# Mutating a nanobody against 5-formyltetrahydrofolate cyclo-ligase

Target, a bacterial 5-formyltetrahydrofolate cyclo-ligase: MNPEKARLRAEYRALRAKLSPEEVAKAGEQVTARLRELEVLRSARTVFSYVEFGREVPTRPILRELLQAGKLVVAPAHDRLLDQYRCFHFLSLGDPLLEGARPDEDTPDTCDLFEIRDAQVFLVPGLVWDERGWRIGFGGGYFDRILAQRSPNSVAIGLAYEFQIIPRIPLDPWDRAVDLIVTPERVILTAPNVSFGR

Starting nanobody: QVQLQESGGGLVQAGGSLRLSCAASGTIISDNIMGWYRQAPGKERELVAGIISASITDYADSVKSRFTISRDNAKNTVYLQMNSLKPEDTAVYYCAALNFGGDRPWYWGQGTQVTVSS

Predicted structure:
Amino acid sequence: MNPEKARLRAEYRALRAKLSPEEVAKAGEQVTARLRELEVLRSARTVFSYVEFGREVPTRPILRELLQAGKLVVAPAHDRLLDQYRCFHFLSLGDPLLEGARPDEDTPDTCDLFEIRDAQVFLVPGLVWDERGWRIGFGGGYFDRILAQRSPNSVAIGLAYEFQIIPRIPLDPWDRAVDLIVTPERVILTAPNVSFGR
Amino acid sequence: QVQLQESGGGLVQAGGSLRLSCAASGTIISDNIMGWYRQAPGKERELVAGIISASITDYADSVKSRFTISRDNAKNTVYLQMNSLKPEDTAVYYCAALNFGGDRPWYWGQGTQVTVSS
């Protein structure tokens, strides 16, 4: 475990915990408005995304819009038998997750067939980001493993609060960068050719 | 096959202006996220400006208010207007495309040299 990453996780988890429900909702609205402007998202047929838990940047609004537009939207699914996020779930309008169900308690216990390389856009959570597109997540490495399997012509989009953007984060060999970061205030185009730390 | 061709570089005095052009073939620029990057000798390549959508652009802090990225869809060309040039802007400037329909995510031009004399 990288000790500087652990320190940053603790610090930024605490900062995020101070956000009010109103601040979270407003950030979600602002991020959703910016995501609507992205041709890459508008033209995608299949989108892989988290559904927000706690004070993560909300995705439910944009996910509903994508579903209403006829897109396939896939989220991580918890395999309750193995107590692991090993499965995938195709969302639908009216899905309990979109109606406010908690991802960790009320997620349908389904395991849909899905190939990660079929997603054209990834909406990616994180705790700390830099403008090169690197992130620190919750430490489980889940989205790094997802992004390692992505199609080369897909686009990964980080969703972040502006305060989560710092000049540089420490890197490990397994980290995977995103192509864009969207905050309530802006869209950040990251540096190319950093997907493999090169 | 996607090809990006930069032009418009050269030698200019500090305070001067240049306009870089990036003509694209094998793709439609409005289907791409287009960007300008630069690399000075001994330094890492860095973002200068990007067109992310019709209404969203991104600029490096060092070039804000001095540089403007734009595009002409009819000519399939992206531009970088560079005003109030400084010696620190001296670099090779590269056009880049983040493409969603190709065989790789990023395409690069060959670069055009910009040299700003004091």

The target site combines a helical stretch around Glu37 and Val40, strands carrying Val155, Leu180, Val187 and Leu189, and neighboring loops. Numbering is sequential along each chain, and residues belong to the nanobody unless marked as the target's. Every structure and binding effect here is computed, not measured.

## D58W and W106F

Problem: How do D58W in CDR2 and W106F in CDR3 fare?

Solution: The candidate comes out behind in the prediction. Originally, Asp58 hydrogen-bonds to the backbone of target Leu189, and Trp106 rests against that residue. The candidate cannot be placed reliably, so its contacts are unknown.

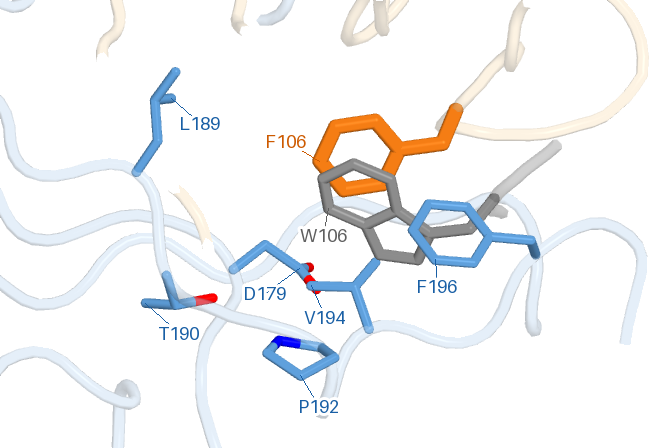
W106F near target Leu189 and Pro192, with the old side chain gray, the new one orange and target residues blue. Only one of the repeated predictions is pictured each time, with dashes for its possible hydrogen bonds; the text follows the consensus of the predictions, so the two can differ.

## S53W and I56V

Problem: What follows from S53W and I56V in CDR2?

Solution: A predicted loss. Ser53 and Ile56 both meet target Glu37, and Ile56 also reaches target Val187. Tryptophan might crowd this spot and valine underfill it, but the candidate's placement is uncertain.

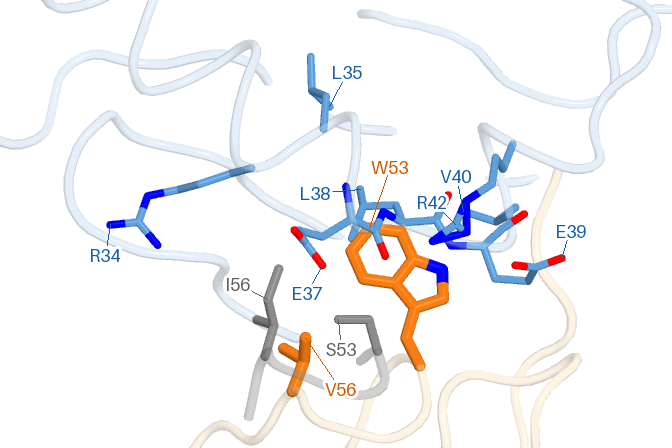
S53W and I56V overlaid on the earlier pose, near target Glu37.

## I52Q and W106Y

Problem: Does I52Q in CDR2, with W106Y, help?

Solution: The pair is expected to hurt. Ile52 lies against target Val187 and Leu189, beside Trp106's contact with the latter. No dependable pose emerges, but polar glutamine plausibly suits these hydrocarbon side chains poorly.

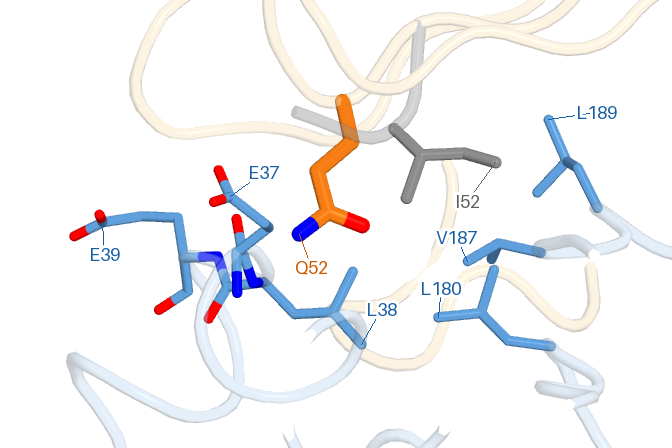
I52Q overlaid on the earlier pose, near target Val187 and Leu189.

## I33Q and N99F

Problem: What about I33Q in CDR1 with N99F in CDR3?

Solution: The calculation disfavors them. Ile33 sits against target Leu180 and Leu189, while Asn99 only grazes target Asn153. Hydrophobic contact may be lost, though the new arrangement is unresolved.

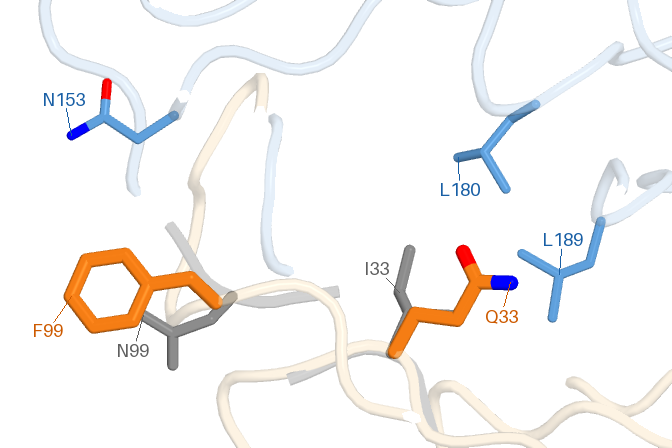
I33Q and N99F overlaid on the earlier pose, near target Asn153, Leu180 and Leu189.

## I56R and L98Y

Problem: How do I56R and, in CDR3, L98Y compare?

Solution: They are predicted to destabilize the complex. Ile56 contacts target Glu37 and Val187, and Leu98 target Val155. Arginine could in principle pair with the glutamate, but no credible pose supports that.

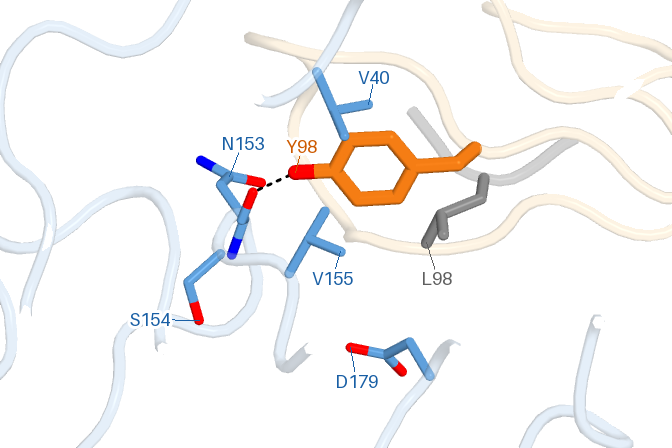
L98Y near target Val155 and Asp179.

## G101V and P105I

Problem: What do G101V and P105I do in CDR3?

Solution: They bring a large predicted gain and are carried forward. Residue 101 makes no lasting target contact either way. Pro105 meets target Pro152, whereas Ile105 meets target Asn153.

The pose shifts: Ile33 trades target Leu180 for Val40, and Ile52 picks up target Leu180. Meanwhile, Ile56 leaves target Glu37, Gly102 loses its backbone hydrogen bond to target Asn153, and Asp61 nears the like-charged target Glu131. Replacing glycine and proline may reshape the loop, but neither mutation can be credited alone.

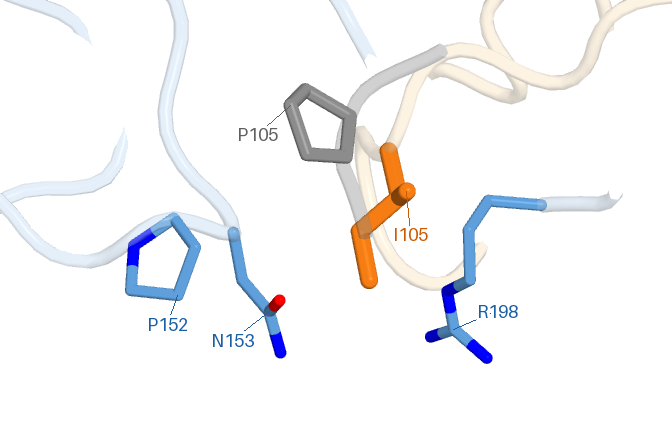
P105I near target Pro152 and Asn153.

## I33Y and I52W

Problem: What happens with the aromatic mutations I33Y and I52W?

Solution: The candidate falls far behind the best design so far in the prediction. Between them, the isoleucines cover target Val40, Leu180, Val187 and Leu189. Rings may be too bulky here, though no reliable pose confirms it.

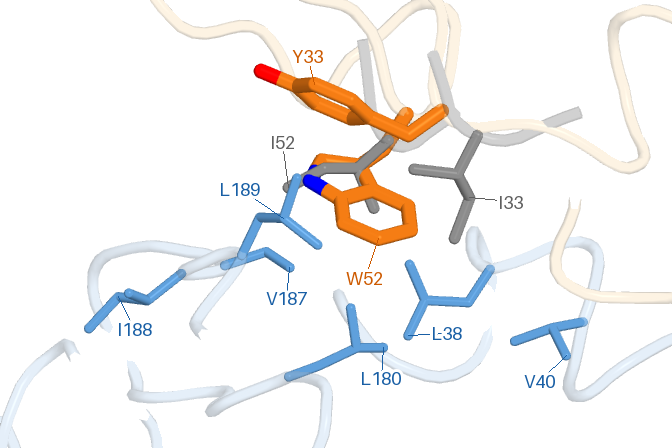
I33Y and I52W near target Val40, Leu180, Val187 and Leu189.

## I56F and L98N

Problem: How does I56F perform alongside L98N?

Solution: The calculation strongly disfavors the pair. Ile56 and Leu98 rest on target Val187 and Val155, respectively. The candidate's position is undetermined; changed shape or added polarity could spoil these aliphatic pairings.

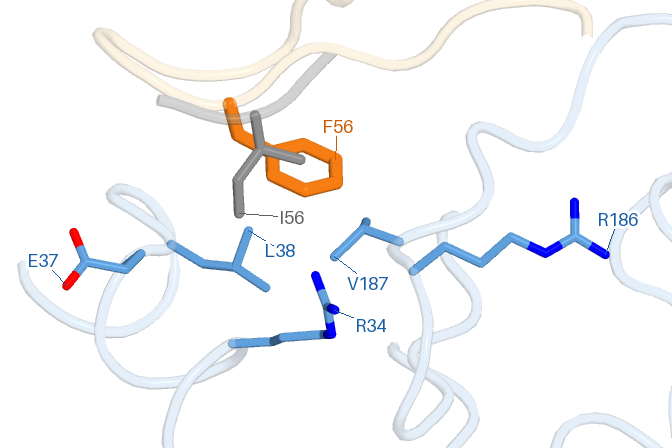
I56F near target Glu37 and Val187.

## L98M and W106I

Problem: Can L98M and W106I improve CDR3?

Solution: They give a large predicted loss. Residue 98 moves from target Val155 to Asp179. Trp106 hydrogen-bonds to target Asp179 and touches target Leu189 and Pro192; isoleucine, lacking the ring and its NH, keeps only the proline. Phe100 and Arg104 also lose hydrogen bonds to target Ser43, suggesting a wider disturbance.

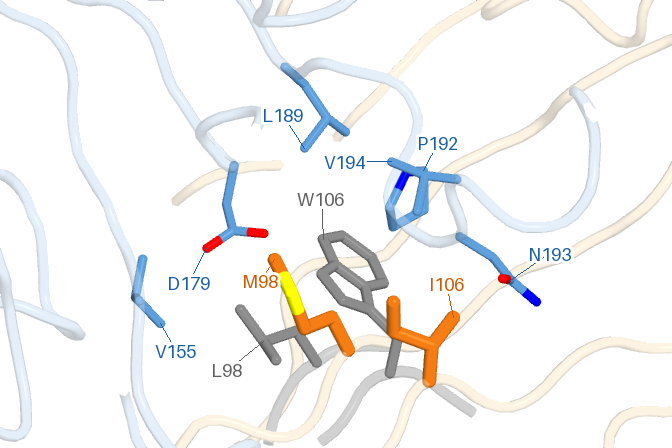
L98M and W106I near target Val155, Asp179, Leu189 and Pro192.

## F100Y and I105Q

Problem: What is the effect of F100Y and I105Q in CDR3?

Solution: The prediction is essentially level, so the best design so far stays. Tyr100 preserves phenylalanine's contacts with target Glu39 and Val40 and its backbone hydrogen bond to target Ser43. Gln105 merely brushes target Pro152 and Asn153, suggesting that Ile105's closer contact with the latter is dispensable.

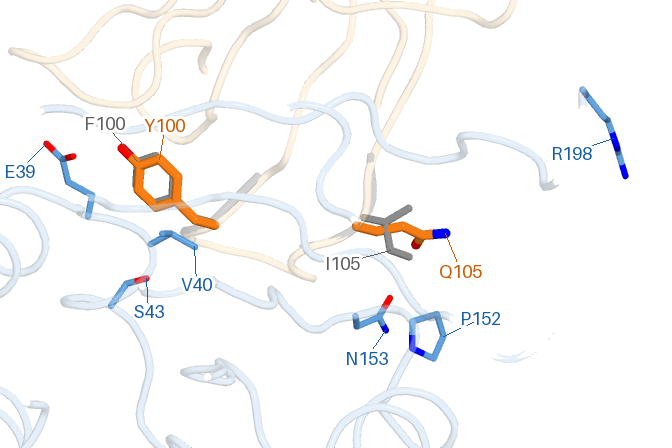
F100Y and I105Q near target Glu39, Val40, Ser43 and Asn153.

## S55K and R104T

Problem: Where do S55K in CDR2 and R104T in CDR3 lead?

Solution: They are expected to hurt badly. Lys55, like serine, only skims target Glu37. Arg104 hydrogen-bonds to target Ser43 and lies along target Gln120 and Asn153 through Val155. Threonine bonds to the backbone of target Asn153 and Ser154 but loses the other partners, probably because it is too short.

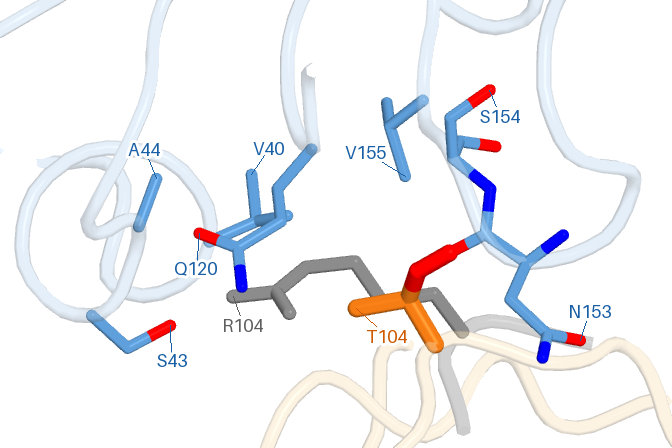
R104T near target Ser43, Gln120, Asn153 and Ser154.

## F100G and Y107S

Problem: How do the smaller CDR3 residues of F100G and Y107S fare?

Solution: They are predicted to destabilize the complex greatly. Gly100 keeps the backbone bond to target Ser43 but gives up target Glu39 and Val40, while Ser107 loses tyrosine's contact with target Arg198. Reduced aromatic coverage is a likely cause.

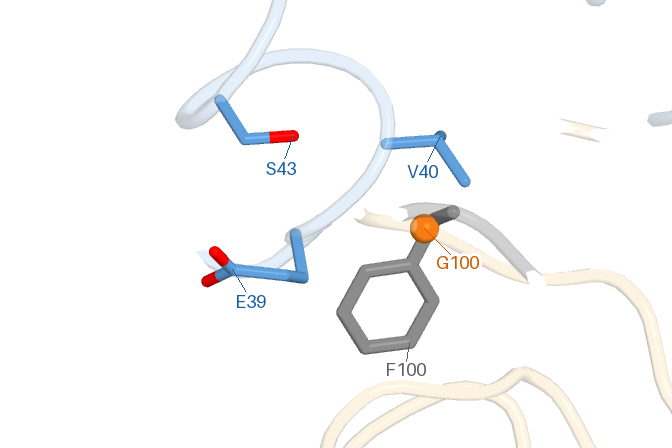
F100G near target Glu39, Val40 and Ser43.

## S53E and W106E

Problem: What comes of adding acids through S53E and W106E?

Solution: A large predicted loss. Ser53 lies loosely beside target Glu37 and Glu39, and Trp106 bonds to target Asp179. Charge repulsion is plausible at both positions, although the candidate has no trustworthy pose.

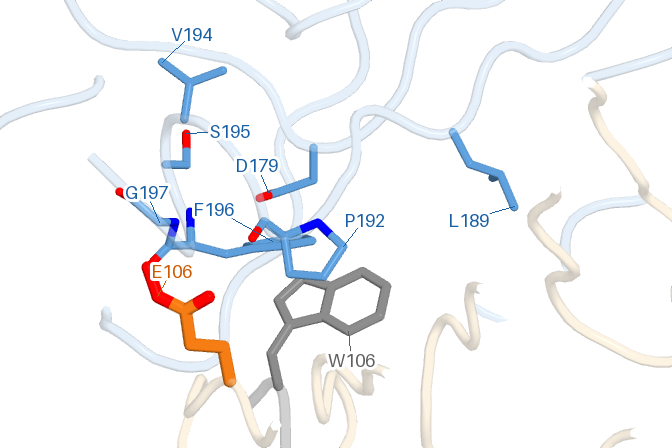
W106E near target Asp179, Leu189 and Pro192.

## R104F and I105R

Problem: What results from R104F and I105R in CDR3?

Solution: The candidate comes out ahead in the prediction, and both mutations are kept. Phe104 gives up arginine's hydrogen bond to target Ser43 but nestles among target Val40, Ser43, Ala44, Gln120, Val121, Ser154 and Val155, bonding backbone to backbone with target Ser154. Arg105, like isoleucine, touches target Asn153.

Ile33 also regains target Leu180, and Ser55 hydrogen-bonds to target Glu37. The ring probably fills a partly hydrophobic pocket, though its contribution is not isolated.

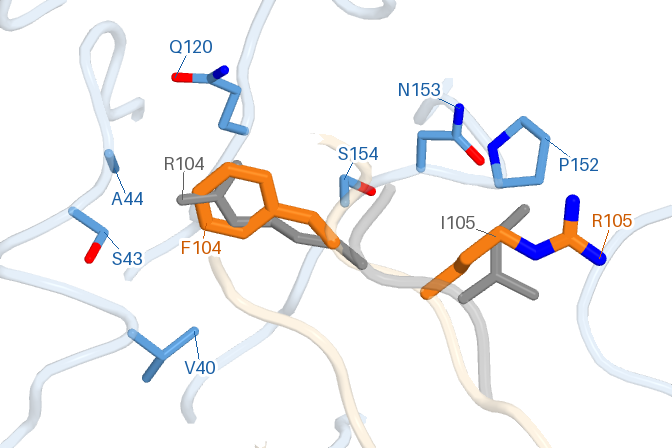
R104F and I105R near target Val40, Ala44, Gln120 and Asn153.

## I52S and A54V

Problem: Do I52S and A54V suit CDR2?

Solution: The pair is heavily disfavored by the calculation. Ser52 loses isoleucine's hold on target Val187 and Leu189. Val54, like alanine, skims target Glu39, and now target Arg42 too. Ser53 gains a hydrogen bond to target Glu39, while Ser55 loses its bond to target Glu37. Uncovering the hydrophobic strand likely contributes to the loss.

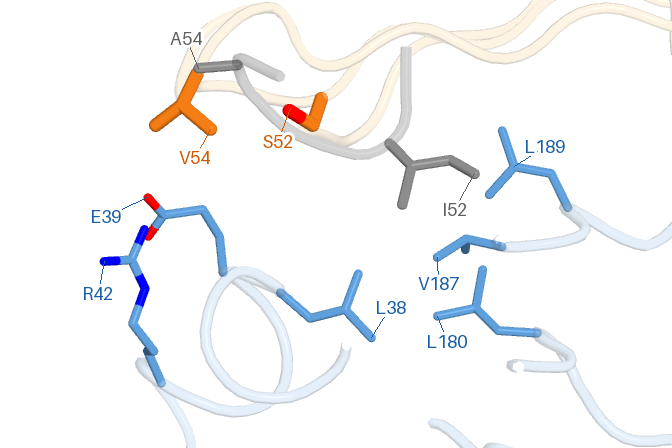
I52S and A54V near target Glu39, Val187 and Leu189.

## I33V and D103Y

Problem: How does I33V combine with D103Y in CDR3?

Solution: The candidate comes out behind in the prediction. Ile33 spans target Val40, Leu180 and Leu189, but valine reaches only the last. Residue 103 just grazes target Asn153 in either form, so the shorter Val33 is the likelier cause.

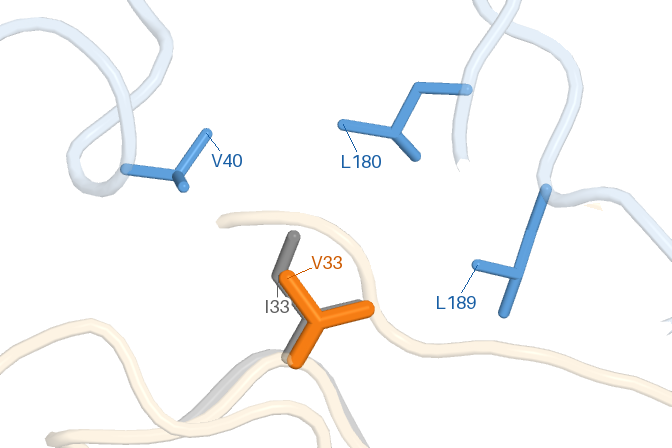
I33V near target Val40, Leu180 and Leu189.

## The resulting design

The best design overall carries G101V, R104F and P105R. It comes out far ahead of the start in the prediction, with a confidently modelled interface.

Its sequence: QVQLQESGGGLVQAGGSLRLSCAASGTIISDNIMGWYRQAPGKERELVAGIISASITDYADSVKSRFTISRDNAKNTVYLQMNSLKPEDTAVYYCAALNFVGDFRWYWGQGTQVTVSS

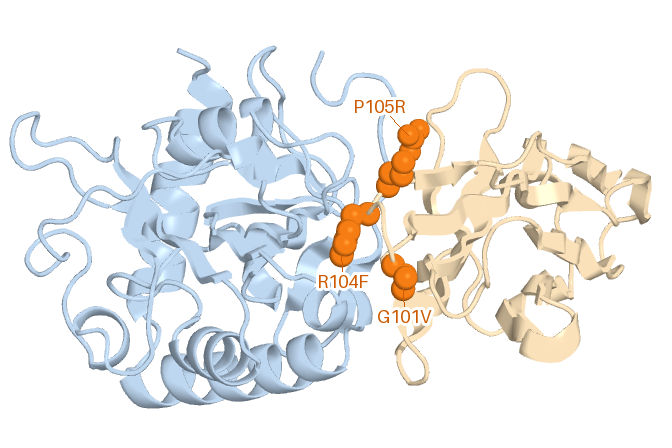
The final complex, target pale blue and nanobody pale orange, with side chains that differ from the start as orange spheres.

## What this target wants

Because mutations come in pairs, individual preferences are inferences. The predictions favor medium aliphatic side chains at Ile33, Ile52, Ile56 and Leu98, covering target Val40, Val155, Leu180, Val187 and Leu189. They also favor aromatics in CDR3: phenylalanine or tyrosine at 100, phenylalanine in the pocket at 104, and tryptophan at 106, hydrogen-bonded to target Asp179. Val101 with a non-proline residue at 105 is favored, and 105 appears to accept varied side chains.

Polar contacts complete the modelled interface. Tyr37 and Asp58 bond to the backbone of target Thr190 and Leu189, respectively, Ser55 bonds to target Glu37, and framework Glu44 forms salt bridges with target Arg132 and Arg168.

The predictions argue against shrinking, enlarging or adding polarity to the aliphatic residues, replacing Trp106, putting small residues at 100 or 104, and placing acids beside the target's carboxylates.